User: The target is a plasmid stabilization protein from Rhodobacterales: MAQRLIWSDRALDDLEEIVSYIEKDSPLYARNVARKMFARAEALIGQPGQGRCVPEYDGDKDVREVFVHRWRLIYAVYPDHIRIAAVIHGARLMENVKPL

The starting design is a nanobody: QVQLQESGGGLVQAGGSLRLSCTTSGFTSRQRALSWFRQAPGEEREFVGEIFWLIGETRYADSVKGRFTISRDNAKNTFYLQMNSLKTEDTAVYYCARPKPGSYGQTGAEYFDPWGQGTQVTVSS

Co-folded model of the target and the binder:
Amino acid sequence: MAQRLIWSDRALDDLEEIVSYIEKDSPLYARNVARKMFARAEALIGQPGQGRCVPEYDGDKDVREVFVHRWRLIYAVYPDHIRIAAVIHGARLMENVKPL
Amino acid sequence: QVQLQESGGGLVQAGGSLRLSCTTSGFTSRQRALSWFRQAPGEEREFVGEIFWLIGETRYADSVKGRFTISRDNAKNTFYLQMNSLKTEDTAVYYCARPKPGSYGQTGAEYFDPWGQGTQVTVSS
């Protein structure tokens, strides 16, 4: 693999919160959502350009998103890796995402 | 202070199986992932595989994929490396380690802290 996939602390915190919330009512659905998040992120390897540019991002990095159900999987593209920056609900903006 | 301790190493014939354990001590409520590494004489530590705590998602180095399985005992703070179809090339000291914050998914040894003390696995022909 020429390109690696790195998860930020924030993104893993986000996943933990999502899974914990869903798990209260449906442990199987929570597991399924988490699995899809990891699978969707893995699919970015080799094709980091498949996600759209995050519309509210106005900085100088290549910041993109793909969707898993109603969640935005937000990632930054670097020459040698992809960094998963956050997982936020589709109705939310990325204004609180830590440095990419 | 979190500490890691490996166990279960030993001598085994090629084609055999061995299960290593990694136990954690101290408070581990923020543990997110655990990785296994190995180091053969005269070589650098090599990534073997990792497990994320969230749902037990695993990744493996190509050299061990299909033969090694990482699992977690949810009732205890213990992680396992099940090694099947062992080859003499698998002879090494095996370590468990935790990725540093912000480094989840990295496979270079410099991205990990703390480390266990290691357990020797020797595969004879």

How does it sit?

Reply: The structures here are computed, as are the binding verdicts drawn from their interfaces; nothing is measured. Numbering runs sequentially along each chain, without an antibody scheme.

In the binder's CDR1, R32 forms a salt bridge with target D13, hydrogen-bonds to the backbone of target D9 and rests on target L12. CDR2 covers a helical surface: L54 meets target L15, E16 and V19, I55 meets target A34, R35 and F38, and binder F52 and E57 also touch F38. In CDR3, Y104 pairs backbone to backbone with the target strand at W7 and lies against target W7, D9 and L12. Both Y104 and G102 hydrogen-bond to target D9, while Q106 touches target I6. This design is the first template, the one each round builds on until a variant outranks it.

User: Rate R to V at position 32 plus Y to M at position 104 as positive, negative or null for affinity.

Reply: Negative, the prediction says, and no reliable pose emerges. Valine cannot form the salt bridge to target D13, and methionine lacks tyrosine's ring and hydroxyl. Either loss could be responsible.

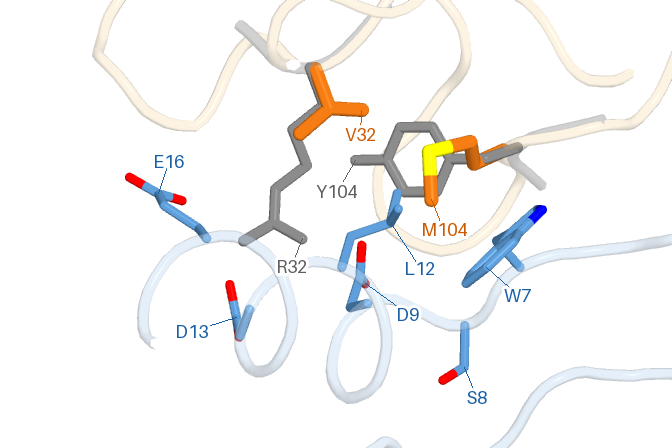
R to V at position 32 and Y to M at position 104, overlaid on the template's pose, with old side chains gray, new ones orange and target residues, including W7, D9, L12 and D13, blue. Throughout, dashed lines are the polar contacts of just the one model drawn; the text follows the consensus of the predictions, so the two can differ.

User: If Y to W at position 104 and G to D at position 105 were the only differences from the template, would binding remain the same?

Reply: No, it is predicted to decrease. Binder G105 only grazes target L5 and I6. A charge there and a larger ring next door might disturb the strand pairing, but the variant's placement is uncertain.

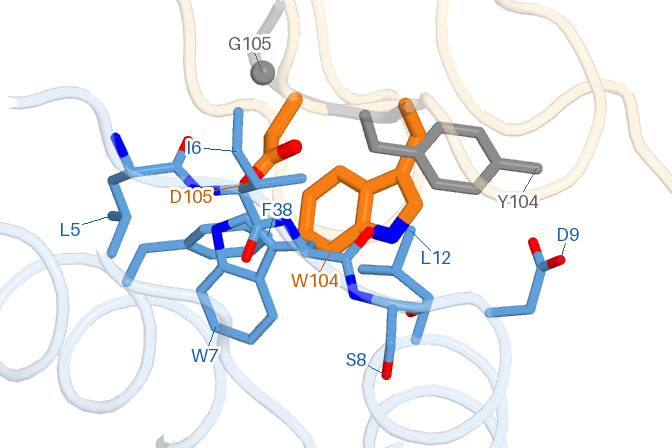
Y to W at position 104 and G to D at position 105, overlaid on the template's pose near target L5, I6, W7 and D9.

User: Does Y to M at position 104 alone make the binder stickier?

Reply: No, less sticky in the model, with no dependable pose even though binder R32 is kept. A flexible methionine probably cannot replace a ring that lies against target W7 and L12 and offers target D9 a hydroxyl.

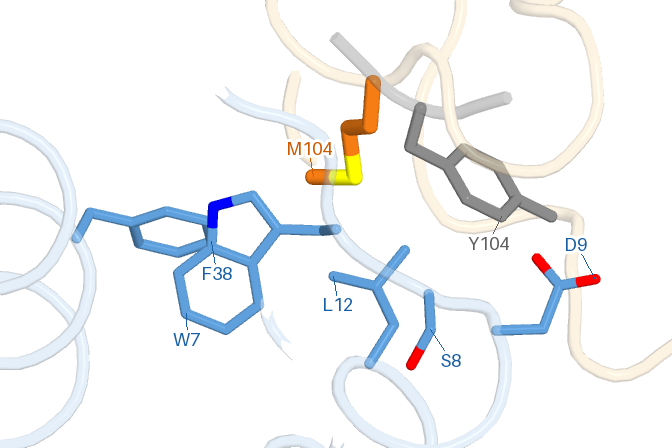
Y to M at position 104, beside target W7, D9 and L12.

User: Is F to W at position 52 with G to E at position 105 an improvement?

Reply: No, a predicted regression. Binder F52 leans on target F38, and binder G105 skims the strand. Both changes add bulk, so crowding is plausible, though the new contacts are unresolved.

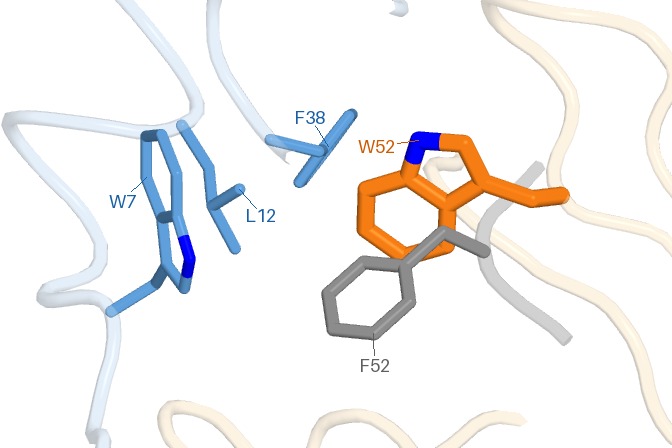
F to W at position 52, beside target W7, L12 and F38.

User: Would P to G at position 101 raise or lower binding relative to the template?

Reply: It is expected to lower it. Binder P101 hardly reaches target D9 and the variant has no clear pose, so contacts explain little. Proline may hold CDR3 in a shape that flexible glycine lets slip.

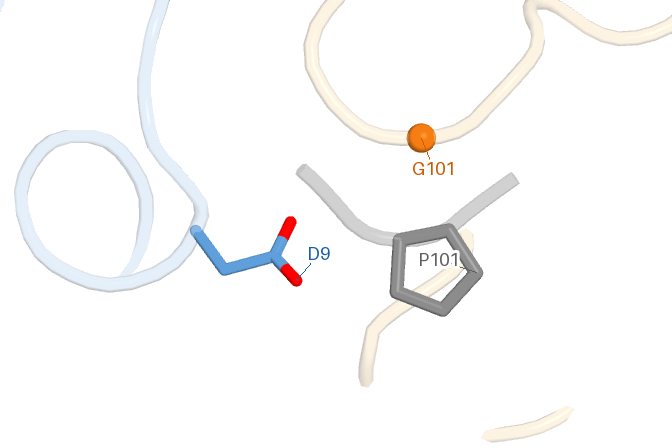
P to G at position 101, beside target D9.

User: Would you expect R to Q at position 32 to help the binder engage?

Reply: No, I would expect it to hinder engagement, and the model cannot place the variant reliably. Shorter, neutral glutamine gives up the salt bridge to target D13 and may cover target L12 too poorly to compensate.

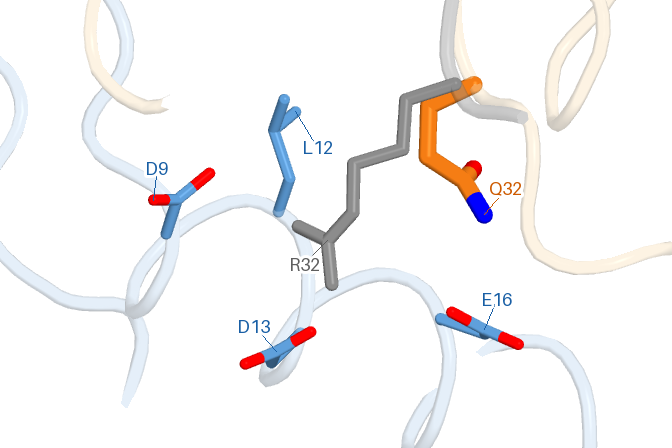
R to Q at position 32, overlaid on the template's pose near target D9, L12, D13 and E16.

User: How does F to L at position 52 rate for affinity?

Reply: Negative, by prediction, with the pose left in doubt. Leucine is still hydrophobic, which suggests that target F38 prefers the size or flat face of phenylalanine.

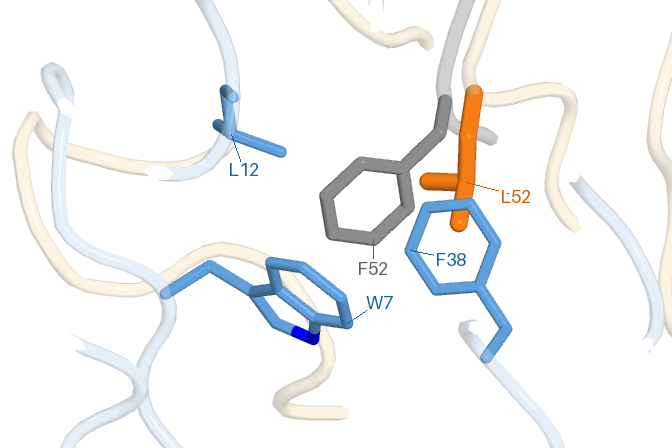
F to L at position 52, beside target W7, L12 and F38.

User: With only L to W at position 54 and G to M at position 102, would binding stay the same?

Reply: No, computed binding decreases and no convincing pose appears. Tryptophan may be too large for leucine's place against target L15, E16 and V19, or methionine may upset the backbone hydrogen bond from binder G102 to target D9.

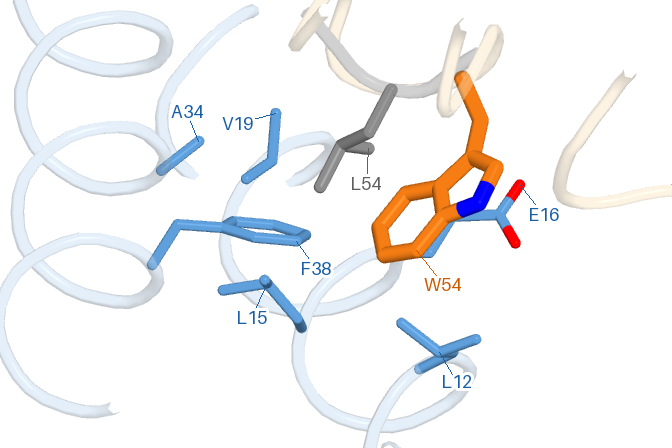
L to W at position 54, beside target L15, E16 and V19.

User: Does L to D at position 54 with Y to W at position 104 make it stickier?

Reply: No, it is predicted to be less sticky. Aspartate would put a negative charge beside target E16, and tryptophan removes the hydroxyl near target D9. With paired changes and no trustworthy pose, neither can be singled out.

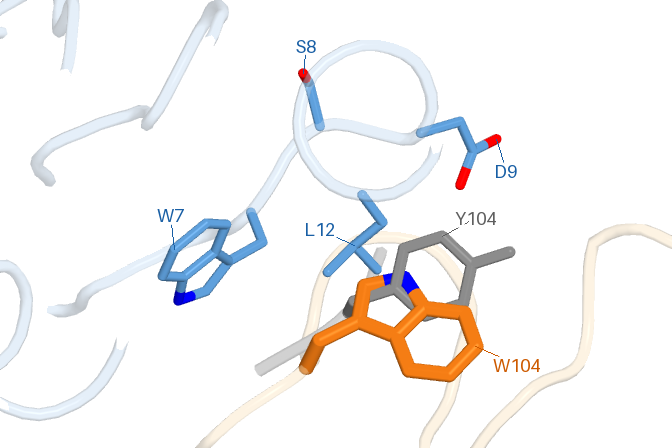
Y to W at position 104, beside target W7, D9 and L12.

User: Does F to L at position 52 with Q to V at position 106 represent an improvement?

Reply: No, the model shows a regression and leaves the binder's placement unsettled. Valine shortens the side chain that touches target I6. Since leucine at position 52 already fares worse alone, valine's own effect is unknown, except that it does not rescue the variant.

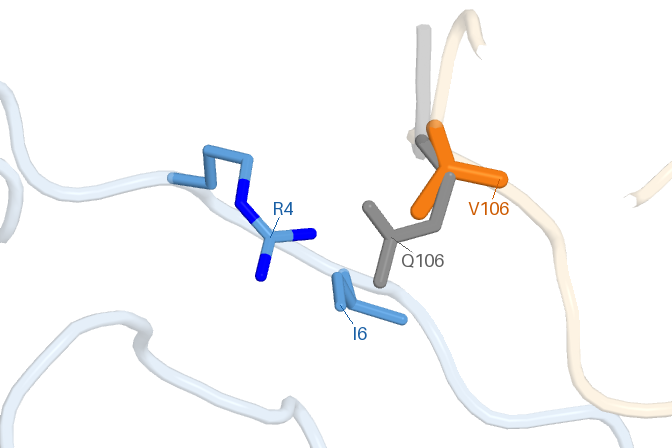
Q to V at position 106, beside target R4 and I6.

User: Relative to the template, would L to K at position 54 raise or lower binding?

Reply: Raise it, and by a large predicted margin. Where leucine touches target L15, E16 and V19, lysine lies against E16 alone. Its positive charge probably suits this acidic helix face, although it makes no modelled salt bridge.

The neighbors shift too, which may contribute. Binder I55 trades target A34 and R35 for L15 and E16, binder E57 gains target R35, and binder Q106 leaves target I6. This variant becomes the template.

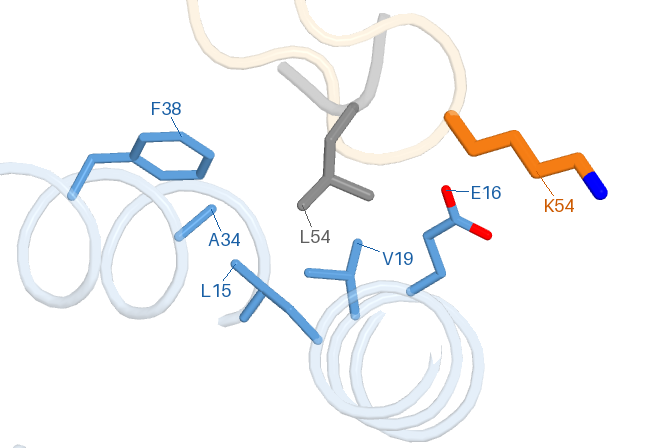
L to K at position 54, beside target L15, E16 and V19.

User: Would you expect E to D at position 57 with G to S at position 105 to help it engage?

Reply: No, the pair is predicted to hinder engagement. Aspartate keeps glutamate's contact with target F38 and forms a salt bridge with target R35, while serine, like glycine, only brushes the target. Binder Y111 also gains a hydrogen bond to target R4.

However, binder Y104 loses its backbone pairing with target W7, and binder Q106 no longer rests on target R4. Those losses along the strand may outweigh the new bonds, though either change could cause them. The template stays.

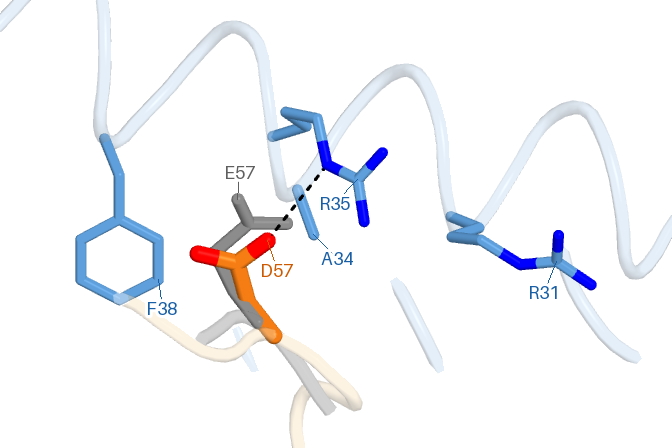
E to D at position 57, beside target R31, A34, R35 and F38.

User: Rate R to H at position 32 together with E to V at position 57 for affinity.

Reply: Positive, according to the prediction. In the template, binder R32 forms salt bridges with target D9, D13 and E16. Histidine gives these up, but it hydrogen-bonds to D9 and E16 and still covers target L12. At position 57, glutamate's contacts with target R35 and F38 give way to valine's with A34 and F38, a nonpolar patch that plausibly suits it.

Elsewhere, binder I55 reaches target V19, binder Y104 settles against target W7, and binder Q106 hydrogen-bonds to target R4. The credit cannot be divided between the two changes, and both go into the template.

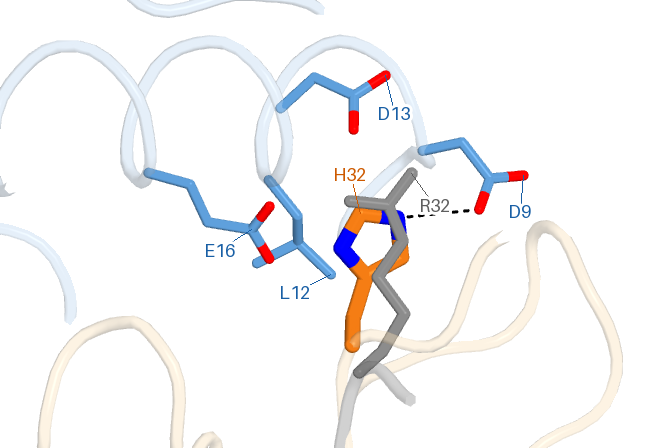
R to H at position 32, beside target D9, L12, D13 and E16.

User: If R to Y at position 59 were the only difference from this template, would binding remain the same?

Reply: No, predicted binding falls sharply. Binder R59 forms a salt bridge with target E42, which neutral tyrosine cannot keep. The nanobody takes a different pose, with Y59 against target P27, A30 and R31. That suggests the charge pair helps fix where CDR2 sits along the helix. Arginine stays.

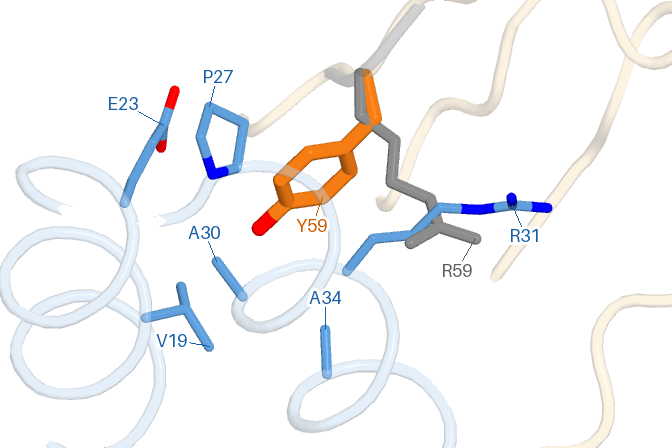
R to Y at position 59, with the template overlaid on the variant's pose near target P27, A30 and R31.

User: Does Y to A at position 104 make the binder stickier?

Reply: No, it is modelled as less sticky. Alanine keeps the backbone pairing with target W7, but loses the ring's contacts with target W7 and L12 and the hydrogen bond to target D9. Binder H32 also lets go of D9. Backbone pairing alone therefore seems unable to stand in for tyrosine, which remains in the template.

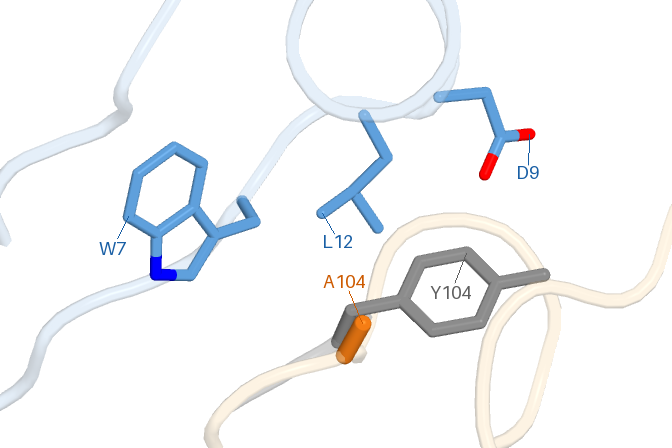
Y to A at position 104, beside target W7, D9 and L12.

User: Is H to Y at position 32 an improvement?

Reply: No, computed binding is about the same. Histidine's hydrogen bonds to target D9 and E16 give way to one with D13, and the larger ring lies across target D9, L12, D13 and E16. Binder R30 gains a salt bridge to target E16, and binder I55 swaps target V19 for L12. Meanwhile, binder Y104 stops leaning on target W7 and binder Q106 loses its hydrogen bond to target R4. Gains and losses appear to cancel, and histidine is kept.

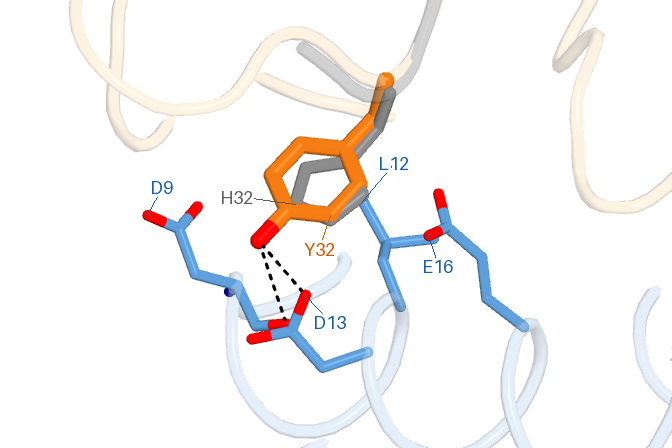
H to Y at position 32, beside target D9, L12, D13 and E16.

User: Would V to Y at position 57 raise or lower binding?

Reply: Neither; it is expected to leave binding roughly unchanged. Tyrosine keeps valine's contact with target F38 and touches target R35 instead of A34, while binder I55 picks up A34 and releases target V19. The position seems to accept uncharged side chains of quite different sizes that reach F38. The template keeps valine.

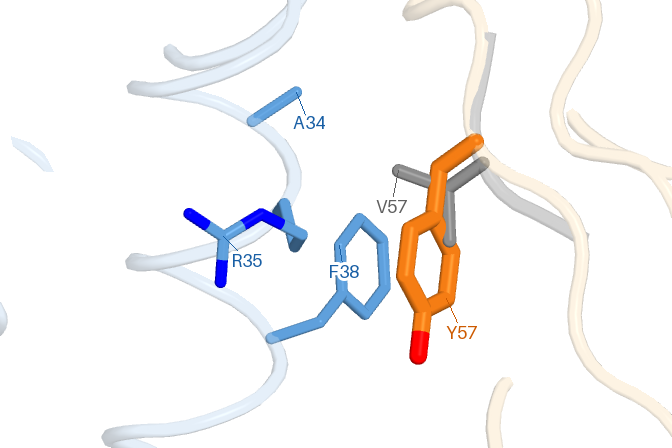
V to Y at position 57, beside target A34, R35 and F38.

User: Would you expect I to D at position 55 with Y to F at position 104 to help it engage?

Reply: No, they are predicted to hinder engagement severely, and no credible pose remains. Binder I55 nestles among target L15, E16, V19 and F38, so aspartate would put a charge in a mostly hydrophobic spot beside another acid. Phenylalanine keeps the ring at position 104 but has no hydroxyl for target D9. Both could hurt, and this round does not separate them.

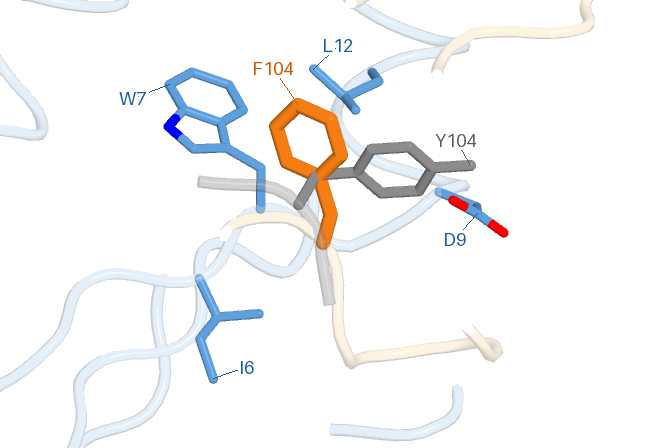
Y to F at position 104, beside target I6, W7, D9 and L12.

User: Which design ranks best overall?

Reply: The one with L to K at position 54, R to H at position 32 and E to V at position 57. It ranks far above the start in predicted binding, with a confidently modelled interface.

Its sequence is: QVQLQESGGGLVQAGGSLRLSCTTSGFTSRQHALSWFRQAPGEEREFVGEIFWKIGVTRYADSVKGRFTISRDNAKNTFYLQMNSLKTEDTAVYYCARPKPGSYGQTGAEYFDPWGQGTQVTVSS

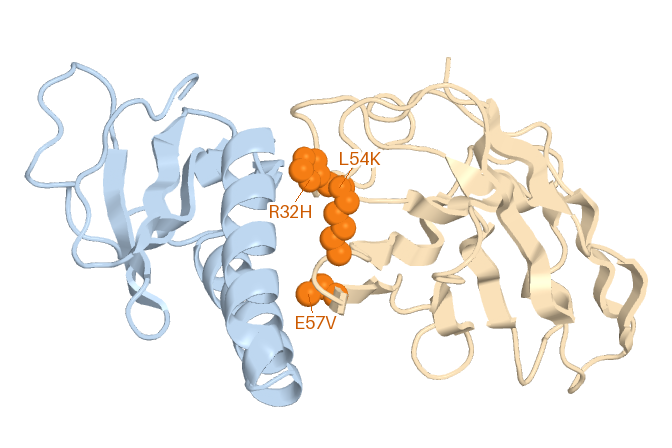
The whole final complex, with the target pale blue, the binder pale orange and the side chains that differ from the start, H32, K54 and V57, as orange spheres.

User: What does this target want from a binder?

Reply: Along the acidic helix face of target D9, D13 and E16, the predictions favor positive or hydrogen-bonding partners. Binder K54 lies against E16, and binder R30 forms salt bridges with D9 and D13. At position 32, a polar ring that also covers target L12 serves well, with histidine and tyrosine about equal.

Around target F38, they favor a hydrophobic cluster of binder F52, I55 and valine or tyrosine at 57, bordered by binder R59 paired with target E42. At the strand, they favor binder Y104, which combines backbone pairing, ring contact and a hydrogen bond, supported by binder Q106 and Y111 at target R4.

The single changes to avoid are glutamine at 32, leucine at 52, tyrosine at 59, glycine at 101, and methionine or alanine at 104. Acids at 54, 55 or 105 and tryptophan at 52, 54 or 104 also appear in variants with weaker predicted binding, but only alongside other changes, so those cautions are less certain.